A leucine on a helix of the target, an HPr domain-containing protein from Bacillaceae, lay where the heavy chain (HC) and light chain (LC) of an antibody Fv met. All structures here were predicted, and every verdict on binding was computed from them, not measured.

Target sequence: MGTESVVLLPKRLSIGQINEFVNAAGSFESEILFFYQGIQINAKGLLSVNLFFLSHYSRNQNEPITLRIEGCDAQEAIKNLSLMLNGYLEQ

Starting Fv: VH: QVQLQQWGAGLLKPSETLSLTCAVYGGSFSGYGYSWIRQPPGKGLEWIGEIIYIGIAGYNPSLKSRVTMSVDTSKNQFSLKVSSVTAADTAVYFCARIGSNGSQVYVWGKGTTVTVSS VL: QSVLTQPPSASGTPGQRVSISCSGSSSNIGSNSVWWYQQLPGTAPKLLIFNNNKRPSGVPDRFSGSKSGTSASLAISGLRSEDEADYYCAAEDVSLLAYVFGTGTKVTVL

Predicted structure:
Amino acid sequence: MGTESVVLLPKRLSIGQINEFVNAAGSFESEILFFYQGIQINAKGLLSVNLFFLSHYSRNQNEPITLRIEGCDAQEAIKNLSLMLNGYLEQ
Amino acid sequence: QVQLQQWGAGLLKPSETLSLTCAVYGGSFSGYGYSWIRQPPGKGLEWIGEIIYIGIAGYNPSLKSRVTMSVDTSKNQFSLKVSSVTAADTAVYFCARIGSNGSQVYVWGKGTTVTVSS
Amino acid sequence: QSVLTQPPSASGTPGQRVSISCSGSSSNIGSNSVWWYQQLPGTAPKLLIFNNNKRPSGVPDRFSGSKSGTSASLAISGLRSEDEADYYCAAEDVSLLAYVFGTGTKVTVL
Repeated sequence: MGTESVVLLPKRLSIGQINEFVNAAGSFESEILFFYQGIQINAKGLLSVNLFFLSHYSRNQNEPITLRIEGCDAQEAIKNLSLMLNGYLEQ
Repeated sequence: QVQLQQWGAGLLKPSETLSLTCAVYGGSFSGYGYSWIRQPPGKGLEWIGEIIYIGIAGYNPSLKSRVTMSVDTSKNQFSLKVSSVTAADTAVYFCARIGSNGSQVYVWGKGTTVTVSS
Repeated sequence: QSVLTQPPSASGTPGQRVSISCSGSSSNIGSNSVWWYQQLPGTAPKLLIFNNNKRPSGVPDRFSGSKSGTSASLAISGLRSEDEADYYCAAEDVSLLAYVFGTGTKVTVL
């Protein structure tokens, strides 16, 4: 069972926010992937996510990415993780 | 079921370059991170580095100047090179994939014994 | 130069409880989940505890983990001879951008 959603990646994420998101992703049984410009990254890997964002993270604005989730709890995961990313947009 | 198979030269002389390769079977290569971890005889585990499938890598700061990791997505493989080896680099080297339960290593290769002669 | 410090050894008799401490810092254990690995002699490590206190399928409930501040603990209740192994804590370190292992603890069943 799978689902996906386009979410906005905040133009700036703190190391604490990245850590919080990755830990939340790790609490779900589903596989969770980010897709950005043809690249996919396992959202449960703090080092992988951090390496990806540091190498691509100097934006003037929030950017759309695709969050793809496959597994038994995919609907709960996409809802919670999308809300979490949206919350980071506020400042 | 994801399985890892690793290989490379097991006996080196000082100053040579260690080169190891790990192949991923039974699952997707793309979208994951991959690691190398080593264990000197009778000692603990030391993380060497992580590479994501697009070739972006991060390394243990104490080894960074001598370590390079790479991927070959066409063969579902990732590799480790350690330059200028000494006896201190003698260890069992494990390749690993980050498991679906987080960022920590979950699936381990069987290990490759590397000996640097004195 | 390990970032996470463990006692080098621990021992007990069958049926006893053994605890292993893991001491880190704010940039690793204080910020990130702790993972524990069991390494039986001559084998690759195997995941024992993830996300501080969770057990993968197949790991007996006599293994438990906890975390407080910058320290973590693994407990083995009802110690058995097959628990004789090396145990490592691990965490990601946000300052080093690295994965760090503890110094390791050899558990001996007397």

Numbering is sequential along each chain, and residues without an HC or LC label belong to the target. That leucine, L47, rested against HC W47, HC E50 and LC E92. Nearby, CDR-H2 covered I39, Q40, S48, L51, S55 and H56, while CDR-H3 ran along K44, G45 and L46, and CDR-L1 reached N19.

The first design made the replacement HC Y53D in CDR-H2, where the tyrosine had leaned on I39 and Q40 and hydrogen-bonded to the Q40 backbone. Carrying it, the Fv was predicted to be a weaker binder than the start, which remained the running best. The aspartate only grazed Q40, and a new backbone bond from HC G31 to Q40 apparently could not make up for the lost ring.

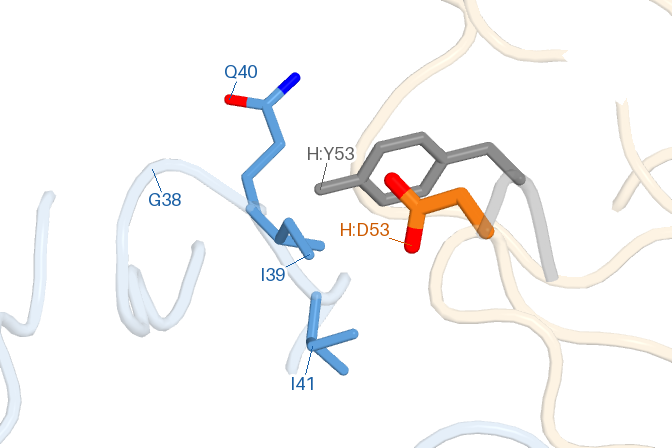
HC Y53D beside target I39 and Q40, with the old side chain gray, the new one orange and target residues blue. Dashes in these pictures mark polar contacts in a single prediction; only those that persist from model to model count as bonds in the text.

HC G102V changed a CDR-H3 glycine that had only brushed K44 and G45. With it, modelled binding improved greatly, and this design became the running best. The valine settled against K44 and HC N101 reached G26, although HC S30 lost its bond to Q40. A lysine has a long hydrocarbon stem, which probably offered the valine a surface that glycine could not cover.

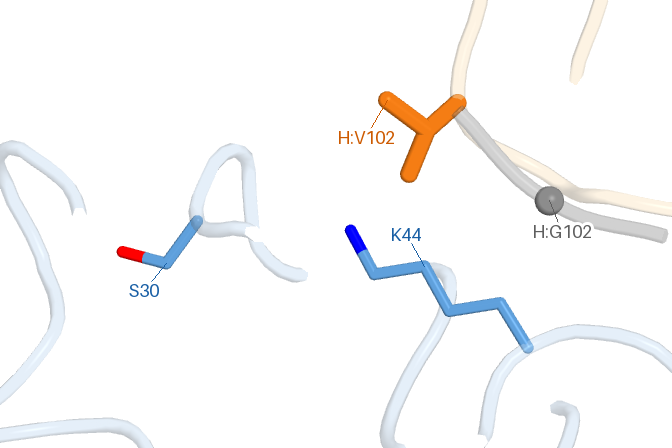
HC G102V near target S30 and K44, with the old binder laid onto the new pose.

HC I54W replaced a CDR-H2 isoleucine lying against I39 and H56. The mutation severely compromised predicted affinity. Tryptophan reached I41 and F52 as well, but HC I52 left F52, HC Y53 left I39, and LC N32 lost its bond to N19. The large ring seemed to gain its contacts at the expense of the surrounding fit.

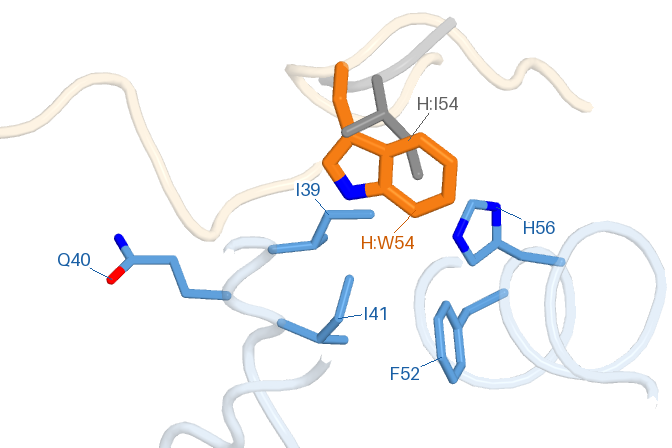
HC I54W among target I39, I41, F52 and H56.

HC Y106R altered a CDR-H3 tyrosine with no lasting hold on the target. According to the prediction, this variant bound worse than the running best. The arginine also stayed clear of the target. HC S100 met E31, and bonds formed to Q40 and N23, but HC V102 left K44 and HC N101 left G26, suggesting an indirect effect on loop shape.

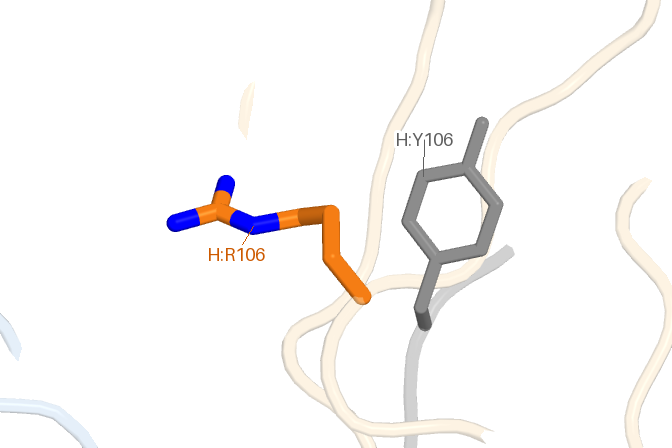
HC Y106R, with no target residue close enough to be drawn.

In CDR-L3, LC Y99I exchanged a tyrosine that rested on L47. Given this replacement, the model expected diminished binding. Isoleucine still touched L47 and HC G99 gained a backbone bond to N42, but CDR-H3 lost its packing against G26 and K44. The aromatic ring may have helped to position that neighbouring loop.

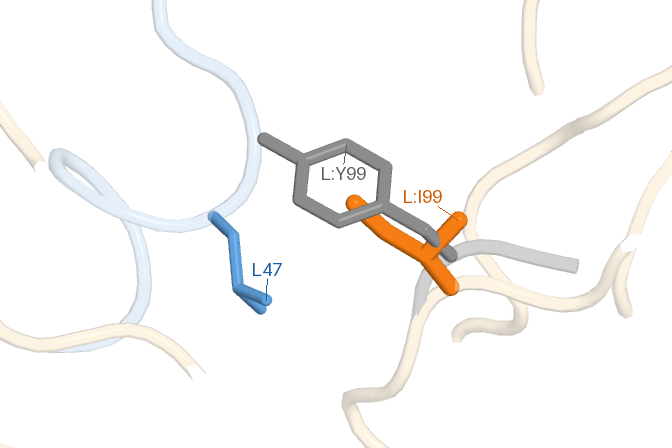
LC Y99I next to target L47.

LC S31G removed the side chain of a CDR-L1 serine whose backbone bonded to N23 in the running best. Applied to this binder, it yielded a looser predicted complex. Glycine merely skimmed N19 and N23. Even a backbone bond can depend on the side chain, and the extra flexibility of glycine probably made this one harder to hold.

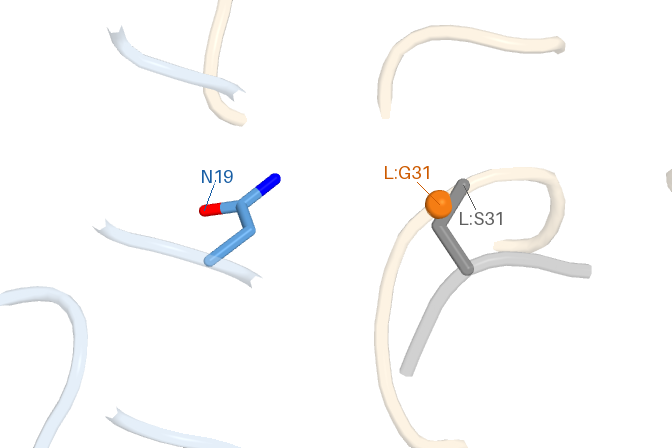
LC S31G near target N19.

LC V94I lengthened a CDR-L3 valine that sat against N19 and L46. Carrying it, the Fv was predicted to bind about as well as the running best, and the replacement was not kept. Isoleucine touched the same residues, so its extra carbon apparently found room but little more to bury.

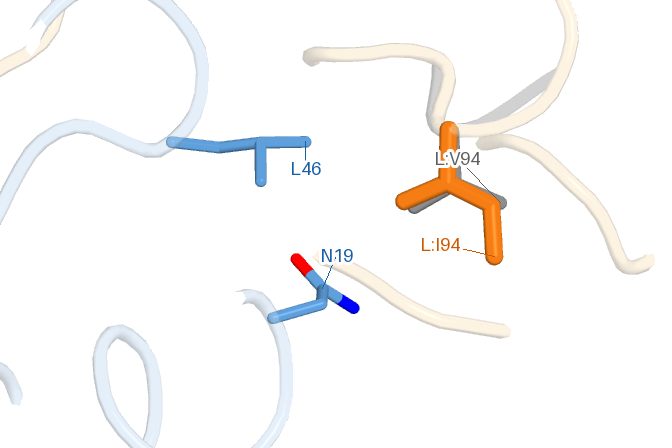
LC V94I beside target N19 and L46.

The next design combined HC Y32N/I54Q/Q104Y with LC L97G. HC I54 had contacted I39 and H56, and LC L97 had contacted I15 and L47. HC Y32 had only grazed E31, I41 and N42, and HC Q104 had no regular partner. With these replacements, computed binding weakened sharply. The complex could not be modelled reliably, so no new contacts could be read. Loss of hydrophobic packing was a plausible cause, though no single replacement could be blamed.

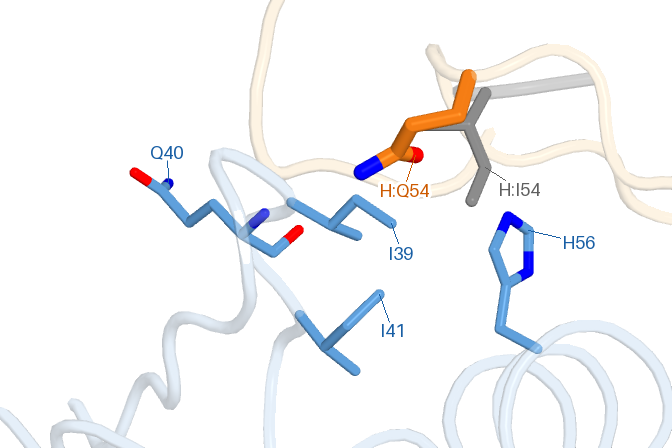
HC I54Q with target I39, Q40, I41 and H56.

HC S28R/G31R/G58N came together with LC L97Y. HC G31 had bonded backbone to backbone with N42, HC S28 and HC G58 had lightly touched Q40 and L51 respectively, and LC L97 had lain on I15 and L47. These mutations greatly reduced predicted affinity. Again the binder could not be placed with confidence. Every new side chain was larger than the old, so crowding was one possibility.

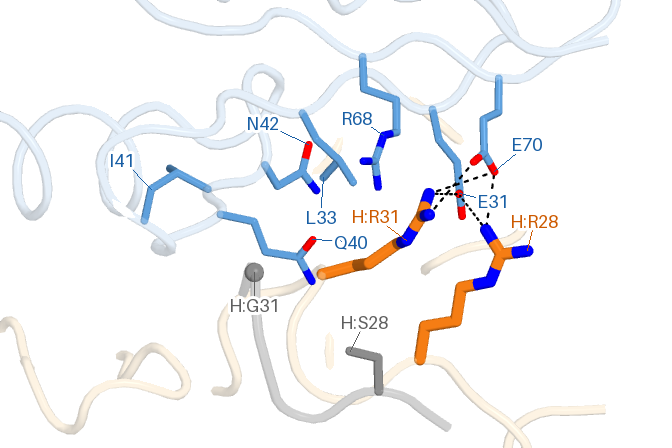
HC S28R/G31R near target E31, L33, Q40 and N42.

HC G33A/I98G/V102P was paired with LC E92D. HC V102 had covered K44, and LC E92 had touched L46 while bonding to the backbone of L46 and L47. HC G33 had brushed I41 and S48, and HC I98 had made no consistent contact. According to the prediction, the variant bound worse than the running best. The proline scarcely met K44, the aspartate kept L46 but lost the backbone bonds, and LC Y99 left L47. The shorter acid may have lacked the reach, though its effect was not isolated.

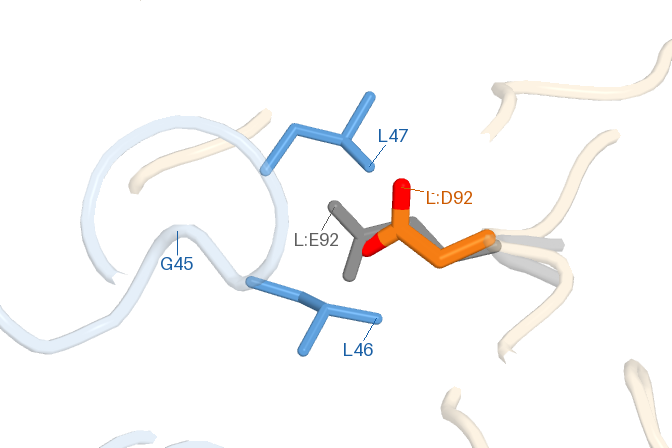
LC E92D beside target G45, L46 and L47.

HC G33D/I56P/V105P/Y106R spanned all the heavy-chain CDRs. HC I56 had lain against L51 and S55, HC G33 had skimmed I41 and S48, HC V105 had grazed N42, and HC Y106 had stood apart. Given these replacements, the model expected improved binding, and the design became the running best.

The aspartate hydrogen-bonded to S48 and HC P56 kept S55, while HC P105 and HC R106 had no stable contact. Packing on G26 and the bond from HC G31 to N42 were lost, but CDR-H3 gained bonds from HC G99 to N42, HC S100 to E31, and HC N101 to the E29 backbone. A reshaped loop may have suited this polar patch. HC Y106R had been unfavourable alone, so its cost was presumably outweighed or altered by its companions.

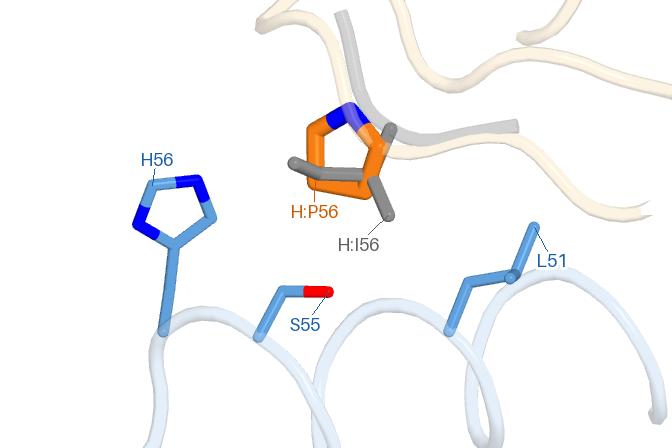
HC I56P alongside target L51, S55 and H56.

HC Y53H/G99T/N101T was joined by LC V94I. HC Y53 had bonded to the Q40 backbone and HC G99 to N42. HC N101 had bonded to E29 and K44 while resting on E31, and LC V94 had touched N19 and L46. Applied together, these yielded a far looser binder in the model. The histidine lost the Q40 bond and HC T101 lost E29, whereas HC T99 kept N42 and LC I94 shifted from L46 to I15. The missing bonds to the target backbone were a likely contributor.

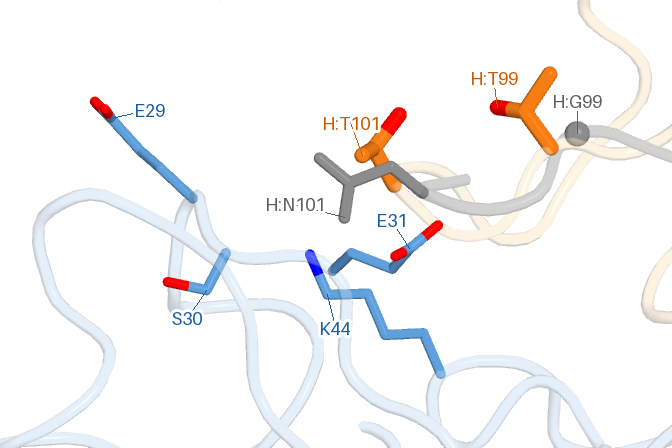
HC G99T/N101T near target E29, S30, E31 and K44.

HC A57W enlarged a CDR-H2 alanine at the edge of L51. Carrying it, the Fv was predicted to be a much weaker binder than the running best. Tryptophan touched L51 just as faintly, and the contacts did not explain the drop.

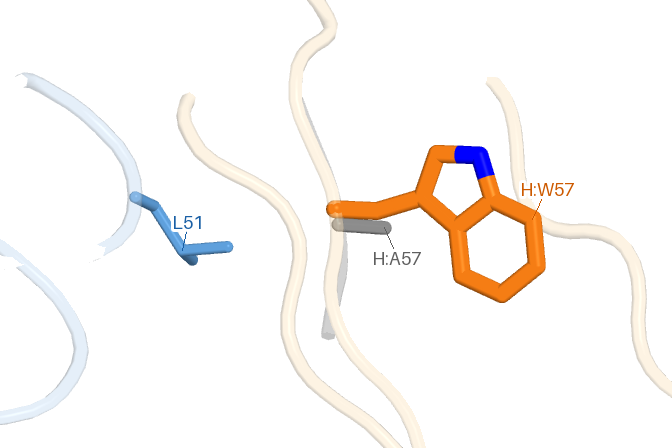
HC A57W next to target L51.

Another design combined HC A57Y/S100H/S103N with LC N32K. HC S100 had bonded to E31, and LC N32 to N19 and N23. HC A57 had only brushed L51, as HC S103 had N42, K44 and G45. With this set, predicted binding weakened. The histidine and lysine kept those bonds, and packing spread to E31, L33, N42, G45 and L46. However, HC N101, HC V102 and LC N51 lost their bonds to E29, N42 and G26 respectively. Added bulk may have displaced the polar network.

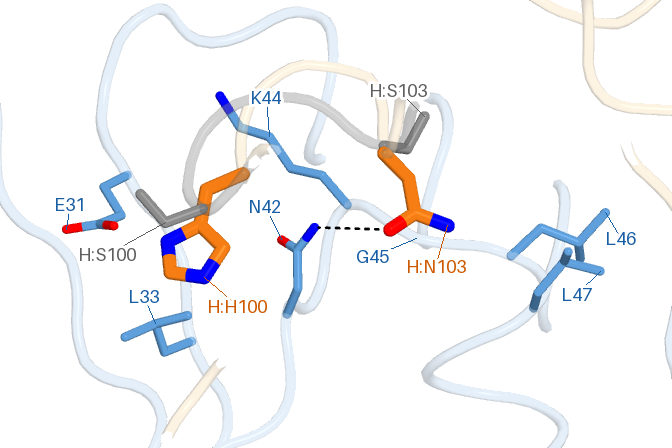
HC S100H/S103N among target E31, L33, N42 and G45.

HC D33S/I54T/V102T came with LC Y99F. HC D33 had bonded to S48, HC I54 had contacted I39 and H56, the HC V102 backbone had bonded to N42, and LC Y99 had rested on L47. These mutations spared predicted affinity, and the running best stood. Serine kept the S48 bond, and HC T54 stayed on I39 while bonding to H56. HC T102 lost its hold and the phenylalanine hardly reached L47, but new bonds from HC E50 to S48 and HC S100 to N42 may have compensated.

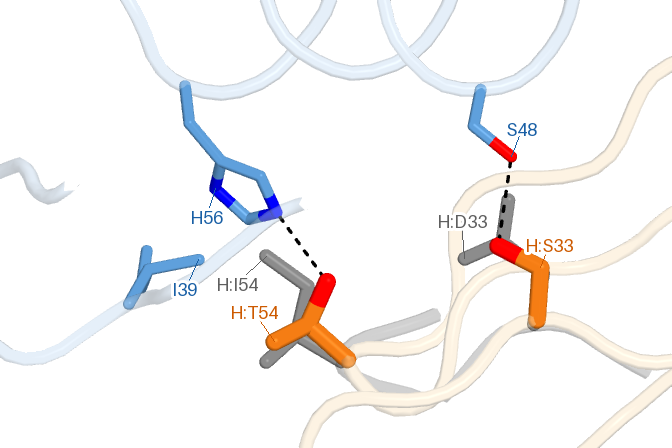
HC D33S/I54T with target I39, S48 and H56.

HC I54V/G99Q was combined with LC N32Q/E92A. HC I54 had lain on I39 and H56, while hydrogen bonds had tied HC G99 to N42, LC N32 to N19 and N23, and LC E92 to the L46 backbone. According to the prediction, this variant bound far worse than the running best. The valine made only glancing contact, and of those bonds only the one to N23 survived. HC N101 also lost its bonds to E29 and K44. Losses across several loops probably added up.

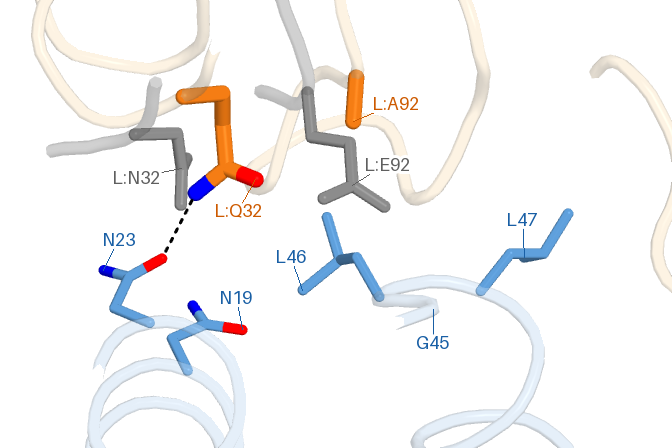
LC N32Q/E92A near target N19, N23, L46 and L47.

HC P56I restored the original CDR-H2 residue where proline had touched S55. Given this reversal, the model expected essentially unaltered binding, and the proline stayed. Isoleucine reached L51 and H56 as well, to no evident benefit. This suggested that HC I56P had contributed little to the earlier gain.

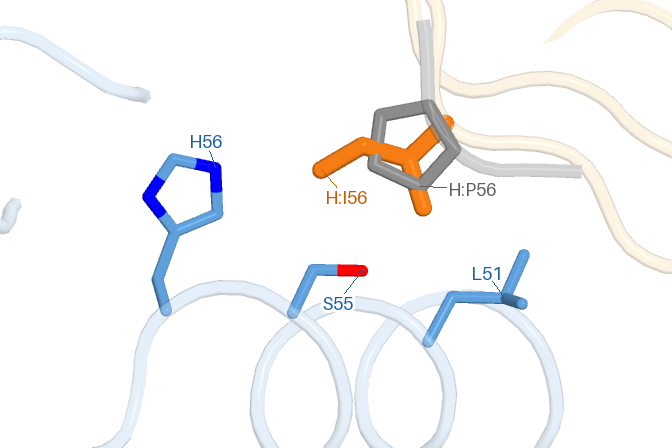
HC P56I alongside target L51, S55 and H56.

LC S31M replaced the CDR-L1 serine whose backbone bonded to N23. Applied to the running best, it yielded a much looser predicted binder. Methionine kept that bond and lay against N19, but LC N32 lost its own bond to N19. Farther away, HC Y53 lost its Q40 bond and HC I52 left I41. The long side chain may have shifted the seating of the whole Fv.

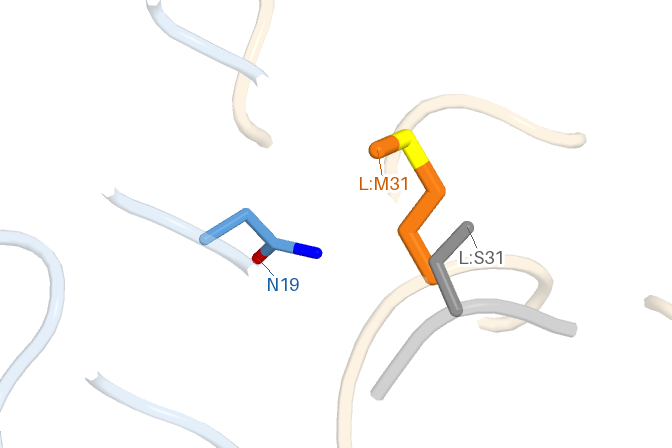
LC S31M beside target N19.

The best design overall carried HC G33D/I56P/G102V/V105P/Y106R with an unchanged LC. It was predicted to bind far better than the start, through a confidently modelled interface.

Final Fv: VH: QVQLQQWGAGLLKPSETLSLTCAVYGGSFSGYDYSWIRQPPGKGLEWIGEIIYIGPAGYNPSLKSRVTMSVDTSKNQFSLKVSSVTAADTAVYFCARIGSNVSQPRVWGKGTTVTVSS VL: QSVLTQPPSASGTPGQRVSISCSGSSSNIGSNSVWWYQQLPGTAPKLLIFNNNKRPSGVPDRFSGSKSGTSASLAISGLRSEDEADYYCAAEDVSLLAYVFGTGTKVTVL

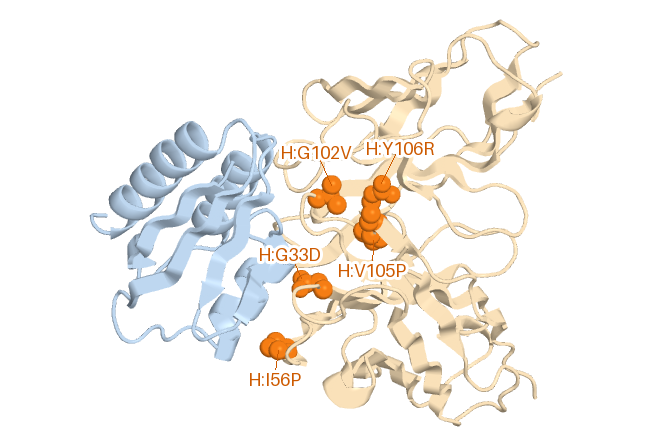
The whole final complex, with the target pale blue, the binder pale orange and the side chains that differ from the start as orange spheres.

The predictions favoured a binder that covered the target's hydrophobic surface with aromatic and medium-sized aliphatic side chains. HC W47 and LC Y99 met L47, LC V94 met L46, LC L97 met I15, and HC I52 covered I41, L51 and F52. Isoleucine suited HC position 54 beside I39 and H56, with threonine tolerated in combination. Valine at HC position 102 gave the clearest single gain, initially by contact with K44, although threonine was later tolerated there in the same combination.

Around this core, the predictions favoured well-placed hydrogen bonds, often to the target backbone: HC Y53 to Q40, HC N101 to E29 and LC E92 to L46. Small polar residues suited HC position 33 facing S48, HC position 100 facing E31, and LC positions 31 and 32 facing N19 and N23. Much of that evidence came from grouped replacements, so the individual preferences remained tentative. HC position 56 accepted proline or isoleucine, and LC position 94 valine or isoleucine.

The predictions disfavoured tryptophan at HC positions 54 and 57, glycine or methionine at LC position 31, and removal of the ring from HC Y53 or LC Y99. Larger side chains that gained local packing while nearby hydrogen bonds were lost were repeatedly a poor trade.